Student: The target is the transcriptional activator HlyU from Rhodobacterales: MSWLSKIFGGAPSEPEPLPAEEYKGFAITPAPQKTSDGFRIAATIERDGKTHHMIRADTLRDHDGAVEATMLKAKQVIDQQGDRIFL
The starting minibinder is: QSVVDLAYDLIKKLKKKAKGNKKLLKKIEAEEDFFKELIKIDGKNFKSNAVNVVNNLMDIVEDSDDDDDNDDLLALIDDYYDKIVDAIEKED

The two are predicted to dock like this:
């Protein structure tokens, strides 16, 4: 279930997901969120049936830039935290 | 002592330590505001939201300009991560 549906009081159809990229055994699926000011950095990070939803306050004006920044931040989080991101 | 209270306490302490770094403080405040909104709207997922904000704060501090305070800030975040994990495990 998307938390966006709860925030905005109604759910449009979920957009098609972007391709996942594998990094150190983690699958990172970027999903930048459209906002009034651009695209929020967001991704789903998965490993061994566990899921972490990375959602940051940061926004970028360009969608492709937001995807690139999302992937960079997700990889940094994995390097910093490893499996701790899943609790 | 709830998981959410620990996350807010961490943010409060980080903001206090970051007072001399306007760029860092602004990023922490933005994540705090976003966390507050998520808790209001999706408080049911408070564990996931708390883990998310702690990971975001770690990344923000790692990306900040190169100050001796970064090591102290990272240690504080790691300490609160452990407290949050412990609180989650005890919640049942």
């Amino acid at each position: 279930m998307s938390w966006l549906s709860k925030i905005f009081g109604g759910a449009p159809s979920e957009p098609e997901p972007l391709p996942a990229e594998e990094y150190k055994g983690f699958a990172i699926t970027p999903a930048p969120q459209k906002t009034s000011d651009g695209f929020r950095i967001a991704a789903t990070i998965e490993r061994d049936g566990k899921t972490h939803h990375m959602i940051r306050a940061d926004t970028l004006r360009d969608h492709d830039g937001a995807v690139e920044a999302t992937m960079l931040k997700a990889k940094q989080v994995i390097d910093q935290q490893g499996d701790r991101i899943f609790l | 002592q709830s998981v959410v209270d620990l996350a807010y306490d961490l943010i409060k302490k980080l903001k206090k330590k970051a007072k001399g770094n306007k760029k860092l403080l602004k990023k922490i405040e933005a994540e705090e505001d976003f966390f507050k909104e998520l808790i209001k709207i999706d408080g049911k997922n408070f564990k996931s939201n708390a883990v998310n904000v702690v990971n975001n704060l770690m990344d923000i501090v790692e990306d900040s300009d190169d100050d001796d305070d970064n090591d102290d800030l990272l240690a504080l975040i790691d300490d609160y991560y452990d407290k949050i994990v412990d609180a989650i495990e005890k919640e049942d």

Tutor: Every structure and outcome here is a computed prediction, and none is confirmed by experiment.

Student: What does the mutation Phe34Tyr do in the first round?

Tutor: Phe34, on the binder's second helix, rests against the target's Arg40, Ile55, Arg56 and Ala57. The variant is a poorer predicted binder than the start and has no reliable pose. The added hydroxyl may be awkward to fit there.

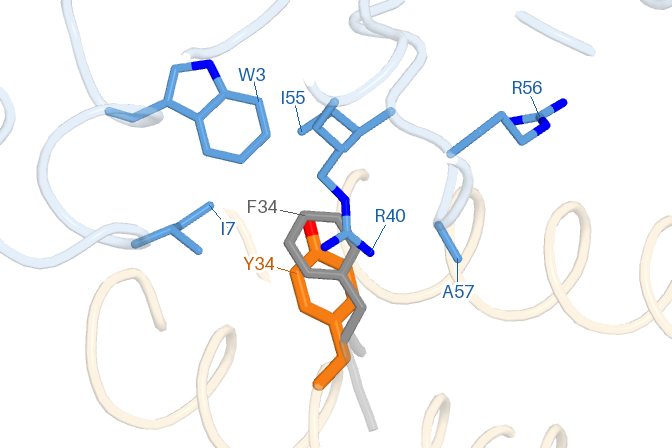
Phe34Tyr near target Arg40, Ile55 and Ala57, with the old side chain gray, the new one orange and target residues blue. Dashes in these pictures mark polar contacts in a single prediction; the text counts only contacts that most of the models share.

Student: And Asn52Val, on the third helix?

Tutor: Asn52 lies against target Ile55 and hydrogen-bonds to its backbone. With valine, the design is less likely to bind, by the model. Its placement is uncertain, but valine's side chain cannot make that bond to the target's strand.

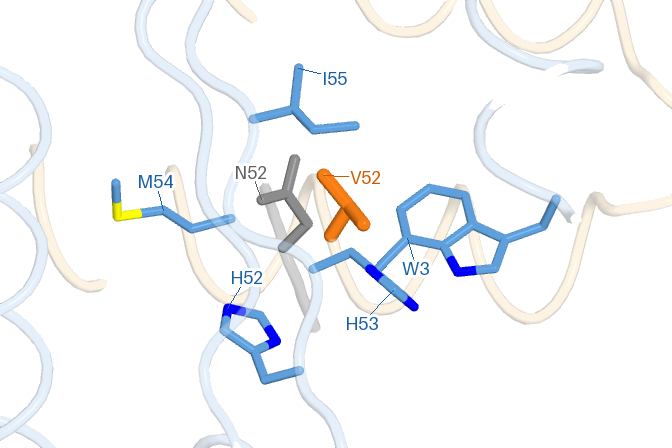
Asn52Val beside target residues His52 to Ile55.

Student: What about Phe34Tyr, Asn56Glu and Asp59Tyr together?

Tutor: Besides Phe34's packing, binder Asn56 bonds to the target's Ile55 backbone and touches its Arg56, while Asp59 forms salt bridges with target Arg56 and Lys73. The combination comes out behind in the prediction. No dependable pose emerges, and the mutations' shares cannot be separated.

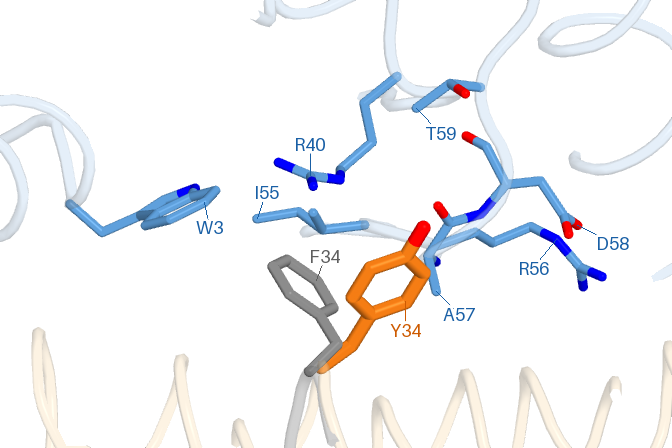
Phe34Tyr near target Arg40, Ile55 and Arg56, with the variant laid onto the earlier pose.

Student: How does Phe34Glu fare?

Tutor: This replaces the ring lying on target Ile55, Ala57 and the neighboring arginines. The result is expected to be a much weaker binder, with no trustworthy pose. Despite those arginines, the spot probably prefers a nonpolar group to a charge.

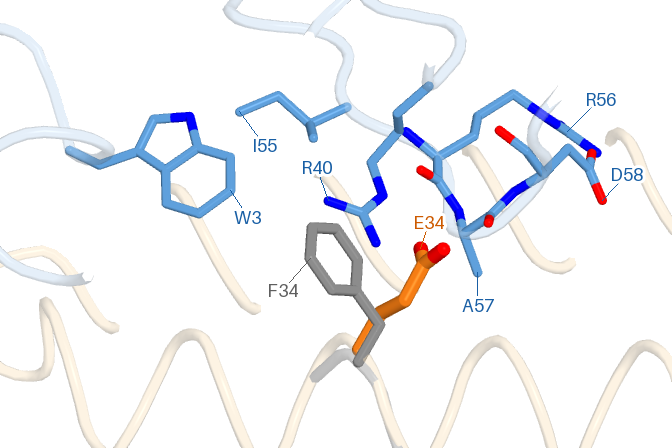
Phe34Glu near target Arg40, Ile55 and Ala57, overlaid on the earlier pose.

Student: What happens with Asn56Lys?

Tutor: Asn56 supplies a hydrogen bond to the target's Ile55 backbone, next to target Arg56. Lysine falls far behind in the prediction. The model cannot place this variant firmly, but a long, positive side chain could both lose the bond and repel the arginine.

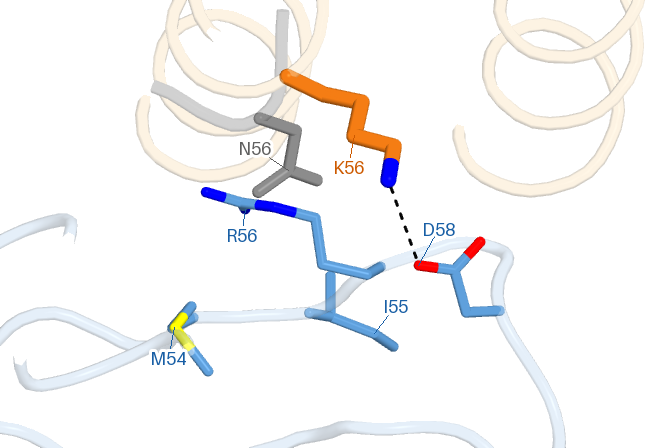
Asn56Lys beside target Ile55, Arg56 and Asp58.

Student: And Asn52Gln?

Tutor: The asparagine bonded to target Ile55 gives way to a longer amide. That makes a poorer predicted binder, without a settled pose. Reaching the backbone may require the right length as well as the right chemistry.

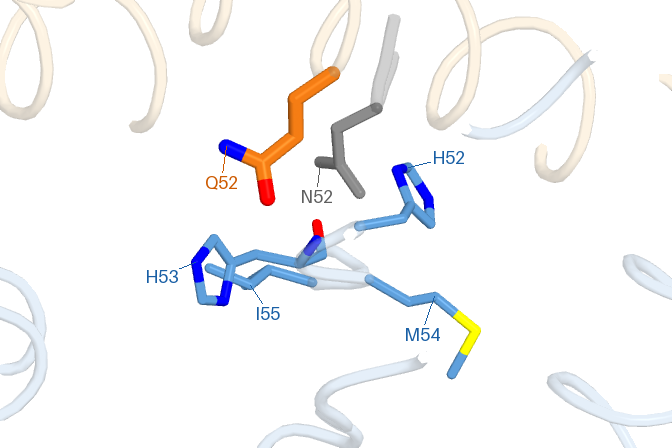
Asn52Gln alongside target His53, Met54 and Ile55.

Student: What about Asp59Glu?

Tutor: Asp59 pairs with target Arg56 and Lys73. Glutamate keeps the charge, yet is less likely to bind, by the model. The pose is unresolved, so it is only a guess that the extra carbon misplaces the acid.

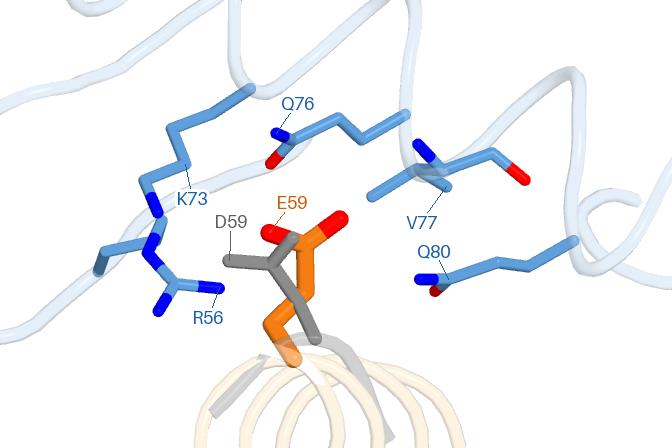
Asp59Glu near target Arg56, Lys73 and Gln80.

Student: How does Glu62Gln turn out?

Tutor: Glu62, further along the third helix, leans on target Gln80. This variant comes out ahead in the prediction and replaces the start as the running best. Gln62 keeps the contact, and binder Asp59 gains a hydrogen bond to Gln80. Removing a charge near Asp59 may help it settle.

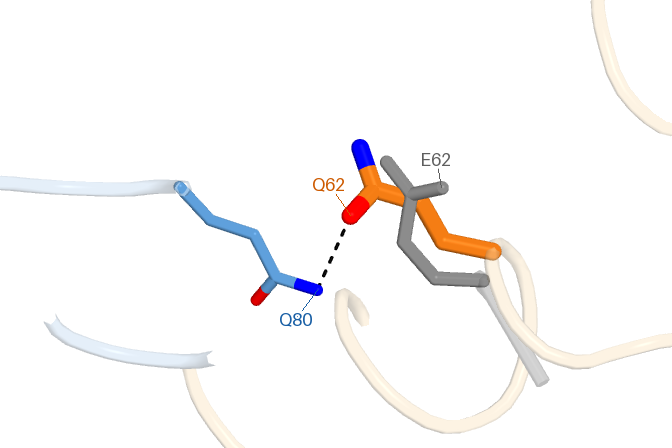
Glu62Gln next to target Gln80.

Student: What do Asn52Glu, Val85Ala and Ile88Leu do together?

Tutor: Asn52 holds the target's Ile55 backbone. On the binder's fourth helix, Val85 only grazes target Leu87, and Ile88 has no lasting contact. The trio is expected to be a much weaker binder than the running best and lacks a reliable pose. Losing Asn52 is a plausible cause, though this round doesn't isolate it.

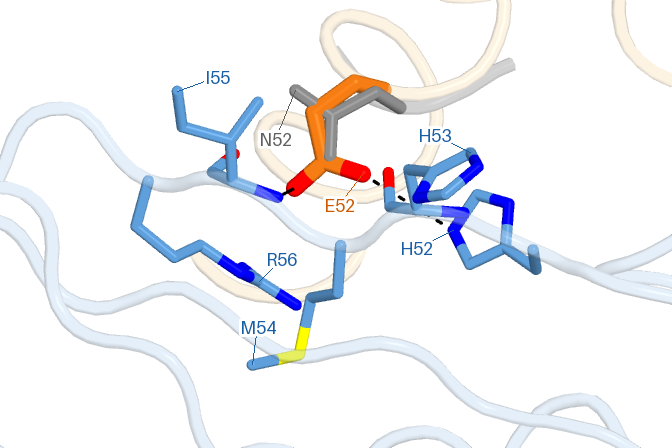
Asn52Glu beside target His53, Ile55 and Arg56.

Student: And Ser48Glu?

Tutor: Ser48, on the third helix, makes no steady contact with the target. The prediction is essentially unchanged, so the running best stays. Glu48 finds no lasting partner either, which probably explains the tie.

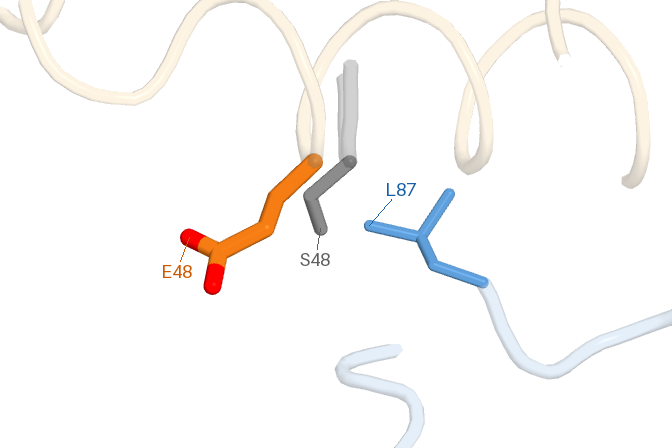
Ser48Glu with target Leu87.

Student: What does Tyr81Phe do?

Tutor: Binder Tyr81, on the fourth helix, hydrogen-bonds to the target's Arg84 backbone and touches its Leu87. Phenylalanine gives a poorer predicted binder. It rests on Arg84 without the bond, suggesting that a polar tip matters here.

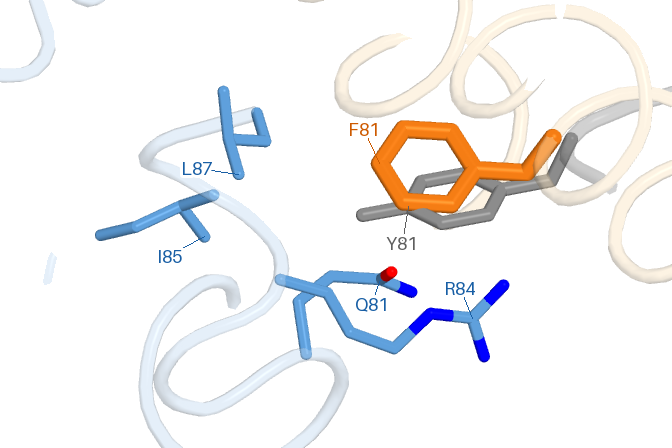
Tyr81Phe near target Arg84 and Leu87.

Student: And Tyr81Asp?

Tutor: The same tyrosine, with its links to target Arg84 and Leu87, is replaced. The design comes out about level in the prediction and isn't kept. Asp81 forms a salt bridge with Arg84, while binder Asn55 gains a hydrogen bond to target His52 and contact with target Ile85. These may offset the missing ring.

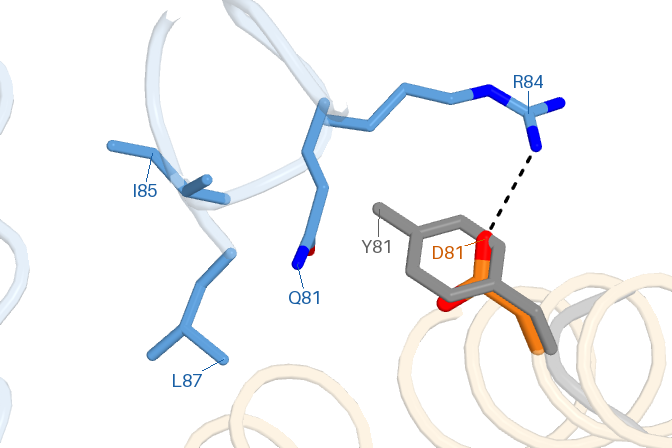
Tyr81Asp near target Arg84, Ile85 and Leu87.

Student: How does Phe34Tyr behave with Gln62 in place?

Tutor: Phe34 still covers target Arg40, Ile55, Arg56 and Ala57. Tyrosine is again less likely to bind, by the model. It hydrogen-bonds to target Gln33 but leaves Arg56 and Ala57, and binder Glu31 gains a salt bridge with Arg56. The new polar contacts apparently don't repay the lost packing.

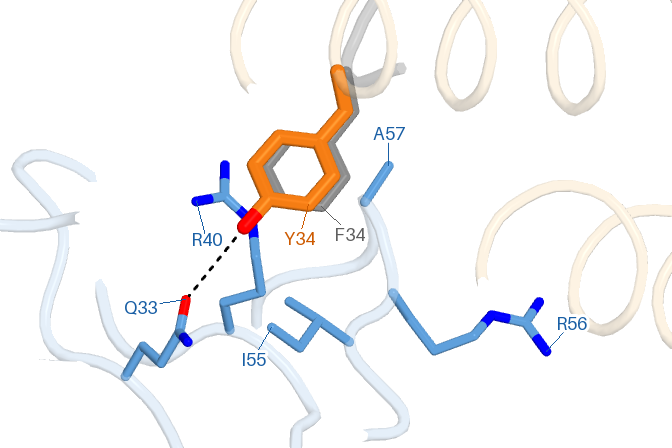
Phe34Tyr among target Gln33, Arg40, Ile55 and Ala57.

Student: What about Glu31Arg?

Tutor: Glu31, on the second helix, touches target Ala57 and bonds to its backbone, but sits near the negative target Asp58. The variant is a far better predicted binder and becomes the running best. Arg31 stays on Ala57 and forms a salt bridge with Asp58, so repulsion likely turns into attraction. Binder Leu38, Asn45 and Lys47 also reach target Ile55, His53 and Leu87 respectively, while Asp59 and Gln62 let go of target Gln80.

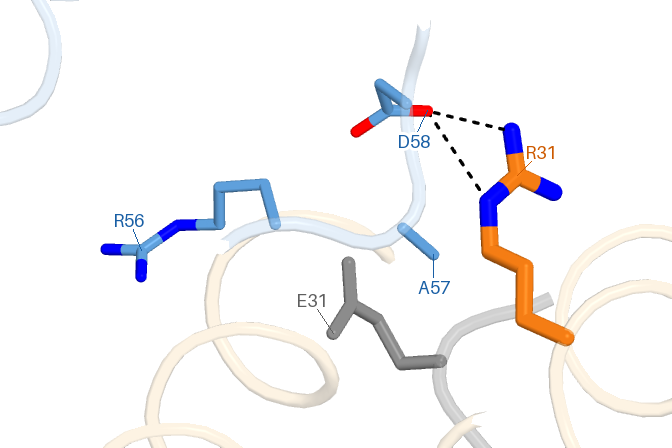
Glu31Arg beside target Ala57 and Asp58.

Student: And Val85Leu?

Tutor: Binder Val85 now sits against target Leu87. Leucine comes out far behind in the prediction. It touches target Arg84 instead, and binder Leu38, Asn45 and Ser48 lose contacts along the target's His52 to Ile55 strand. The extra bulk may shift the whole binder.

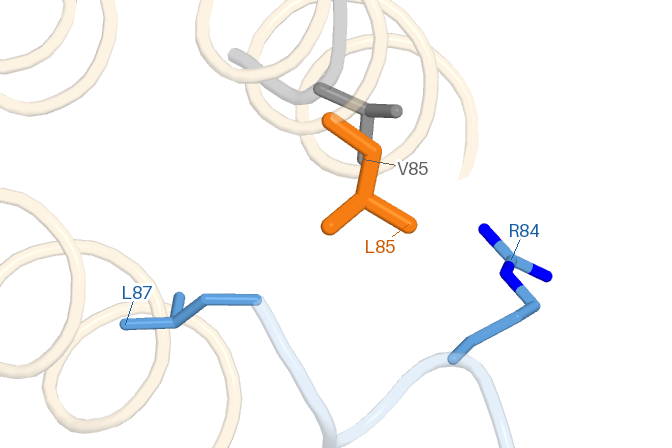
Val85Leu near target Arg84 and Leu87.

Student: What does Tyr81Phe do with Arg31 present?

Tutor: Here binder Tyr81 lies against target Gln81 and Arg84, hydrogen-bonding to the glutamine. The variant is expected to be a weaker binder. Phe81 keeps that packing and adds target Leu87, but has no hydroxyl for the bond, again the likely cost. Elsewhere, binder Asp59 gains contact with target Arg56, and Asn45 leaves target His53.

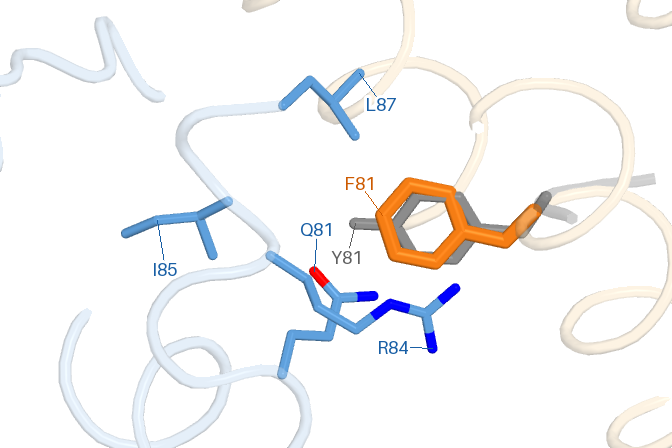
Tyr81Phe among target Gln81, Arg84 and Leu87.

Student: What about Phe34Val, Ser48Glu and Asn55Leu together?

Tutor: Phe34 covers its usual patch, Ser48 now hydrogen-bonds to target His52 and the His53 backbone, and binder Asn55 bonds to target Gln81. The combination is more likely to bind, by the model, and becomes the running best.

Val34 keeps target Arg40 and Ala57, and binder Phe35 joins it on Ala57. Glu48 retains serine's bonds and reaches target Leu87, while Leu55 nestles against target Val77 and Gln81. Binder Asn52 and Asp78 gain hydrogen bonds, though Asn45, Lys47 and Val51 lose contacts. Better nonpolar packing may contribute, but no single mutation can be credited.

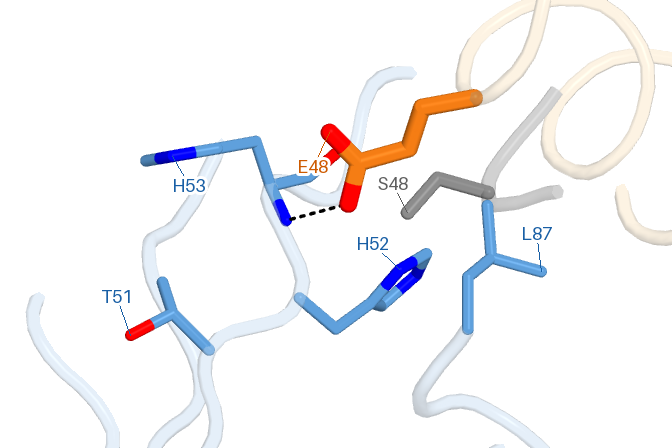
Ser48Glu beside target His52, His53 and Leu87.

Student: Which design is best overall?

Tutor: That one, carrying Glu31Arg, Phe34Val, Ser48Glu, Asn55Leu and Glu62Gln. It is a far better predicted binder than the start, with a confidently modelled interface.

Its sequence is: QSVVDLAYDLIKKLKKKAKGNKKLLKKIEAREDVFKELIKIDGKNFKENAVNVVLNLMDIVQDSDDDDDNDDLLALIDDYYDKIVDAIEKED

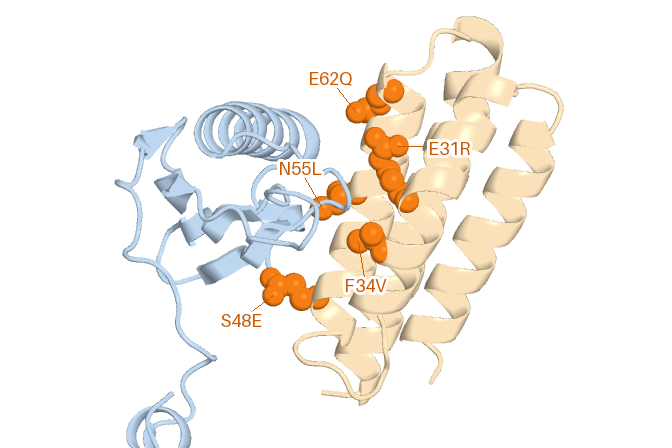
The whole final complex, with the target pale blue, the binder pale orange and side chains that differ from the start as orange spheres.

Student: So what does this target want from a binder?

Tutor: The predictions favor short amides at binder positions 52 and 56, bonding to the target's backbone from His53 to Ala57, with Glu48 also gripping that strand. They favor complementary charges: Arg31 facing target Asp58, Asp59 and Asp63 facing target Arg56 and Lys73, and Asp78 and Asp82 facing target Arg84.

Nonpolar side chains at binder positions 34, 35, 38 and 55 cover target Ala57, Ile55 and Val77. Position 62 does better with a neutral amide than an acid near target Gln80, and position 81 seems to need a polar group, from tyrosine or aspartate.

The predictions argue against an acid at 31, tyrosine or glutamate at 34, replacing Asn52, lysine at 56, phenylalanine at 81, and lengthening Asp59 or Val85.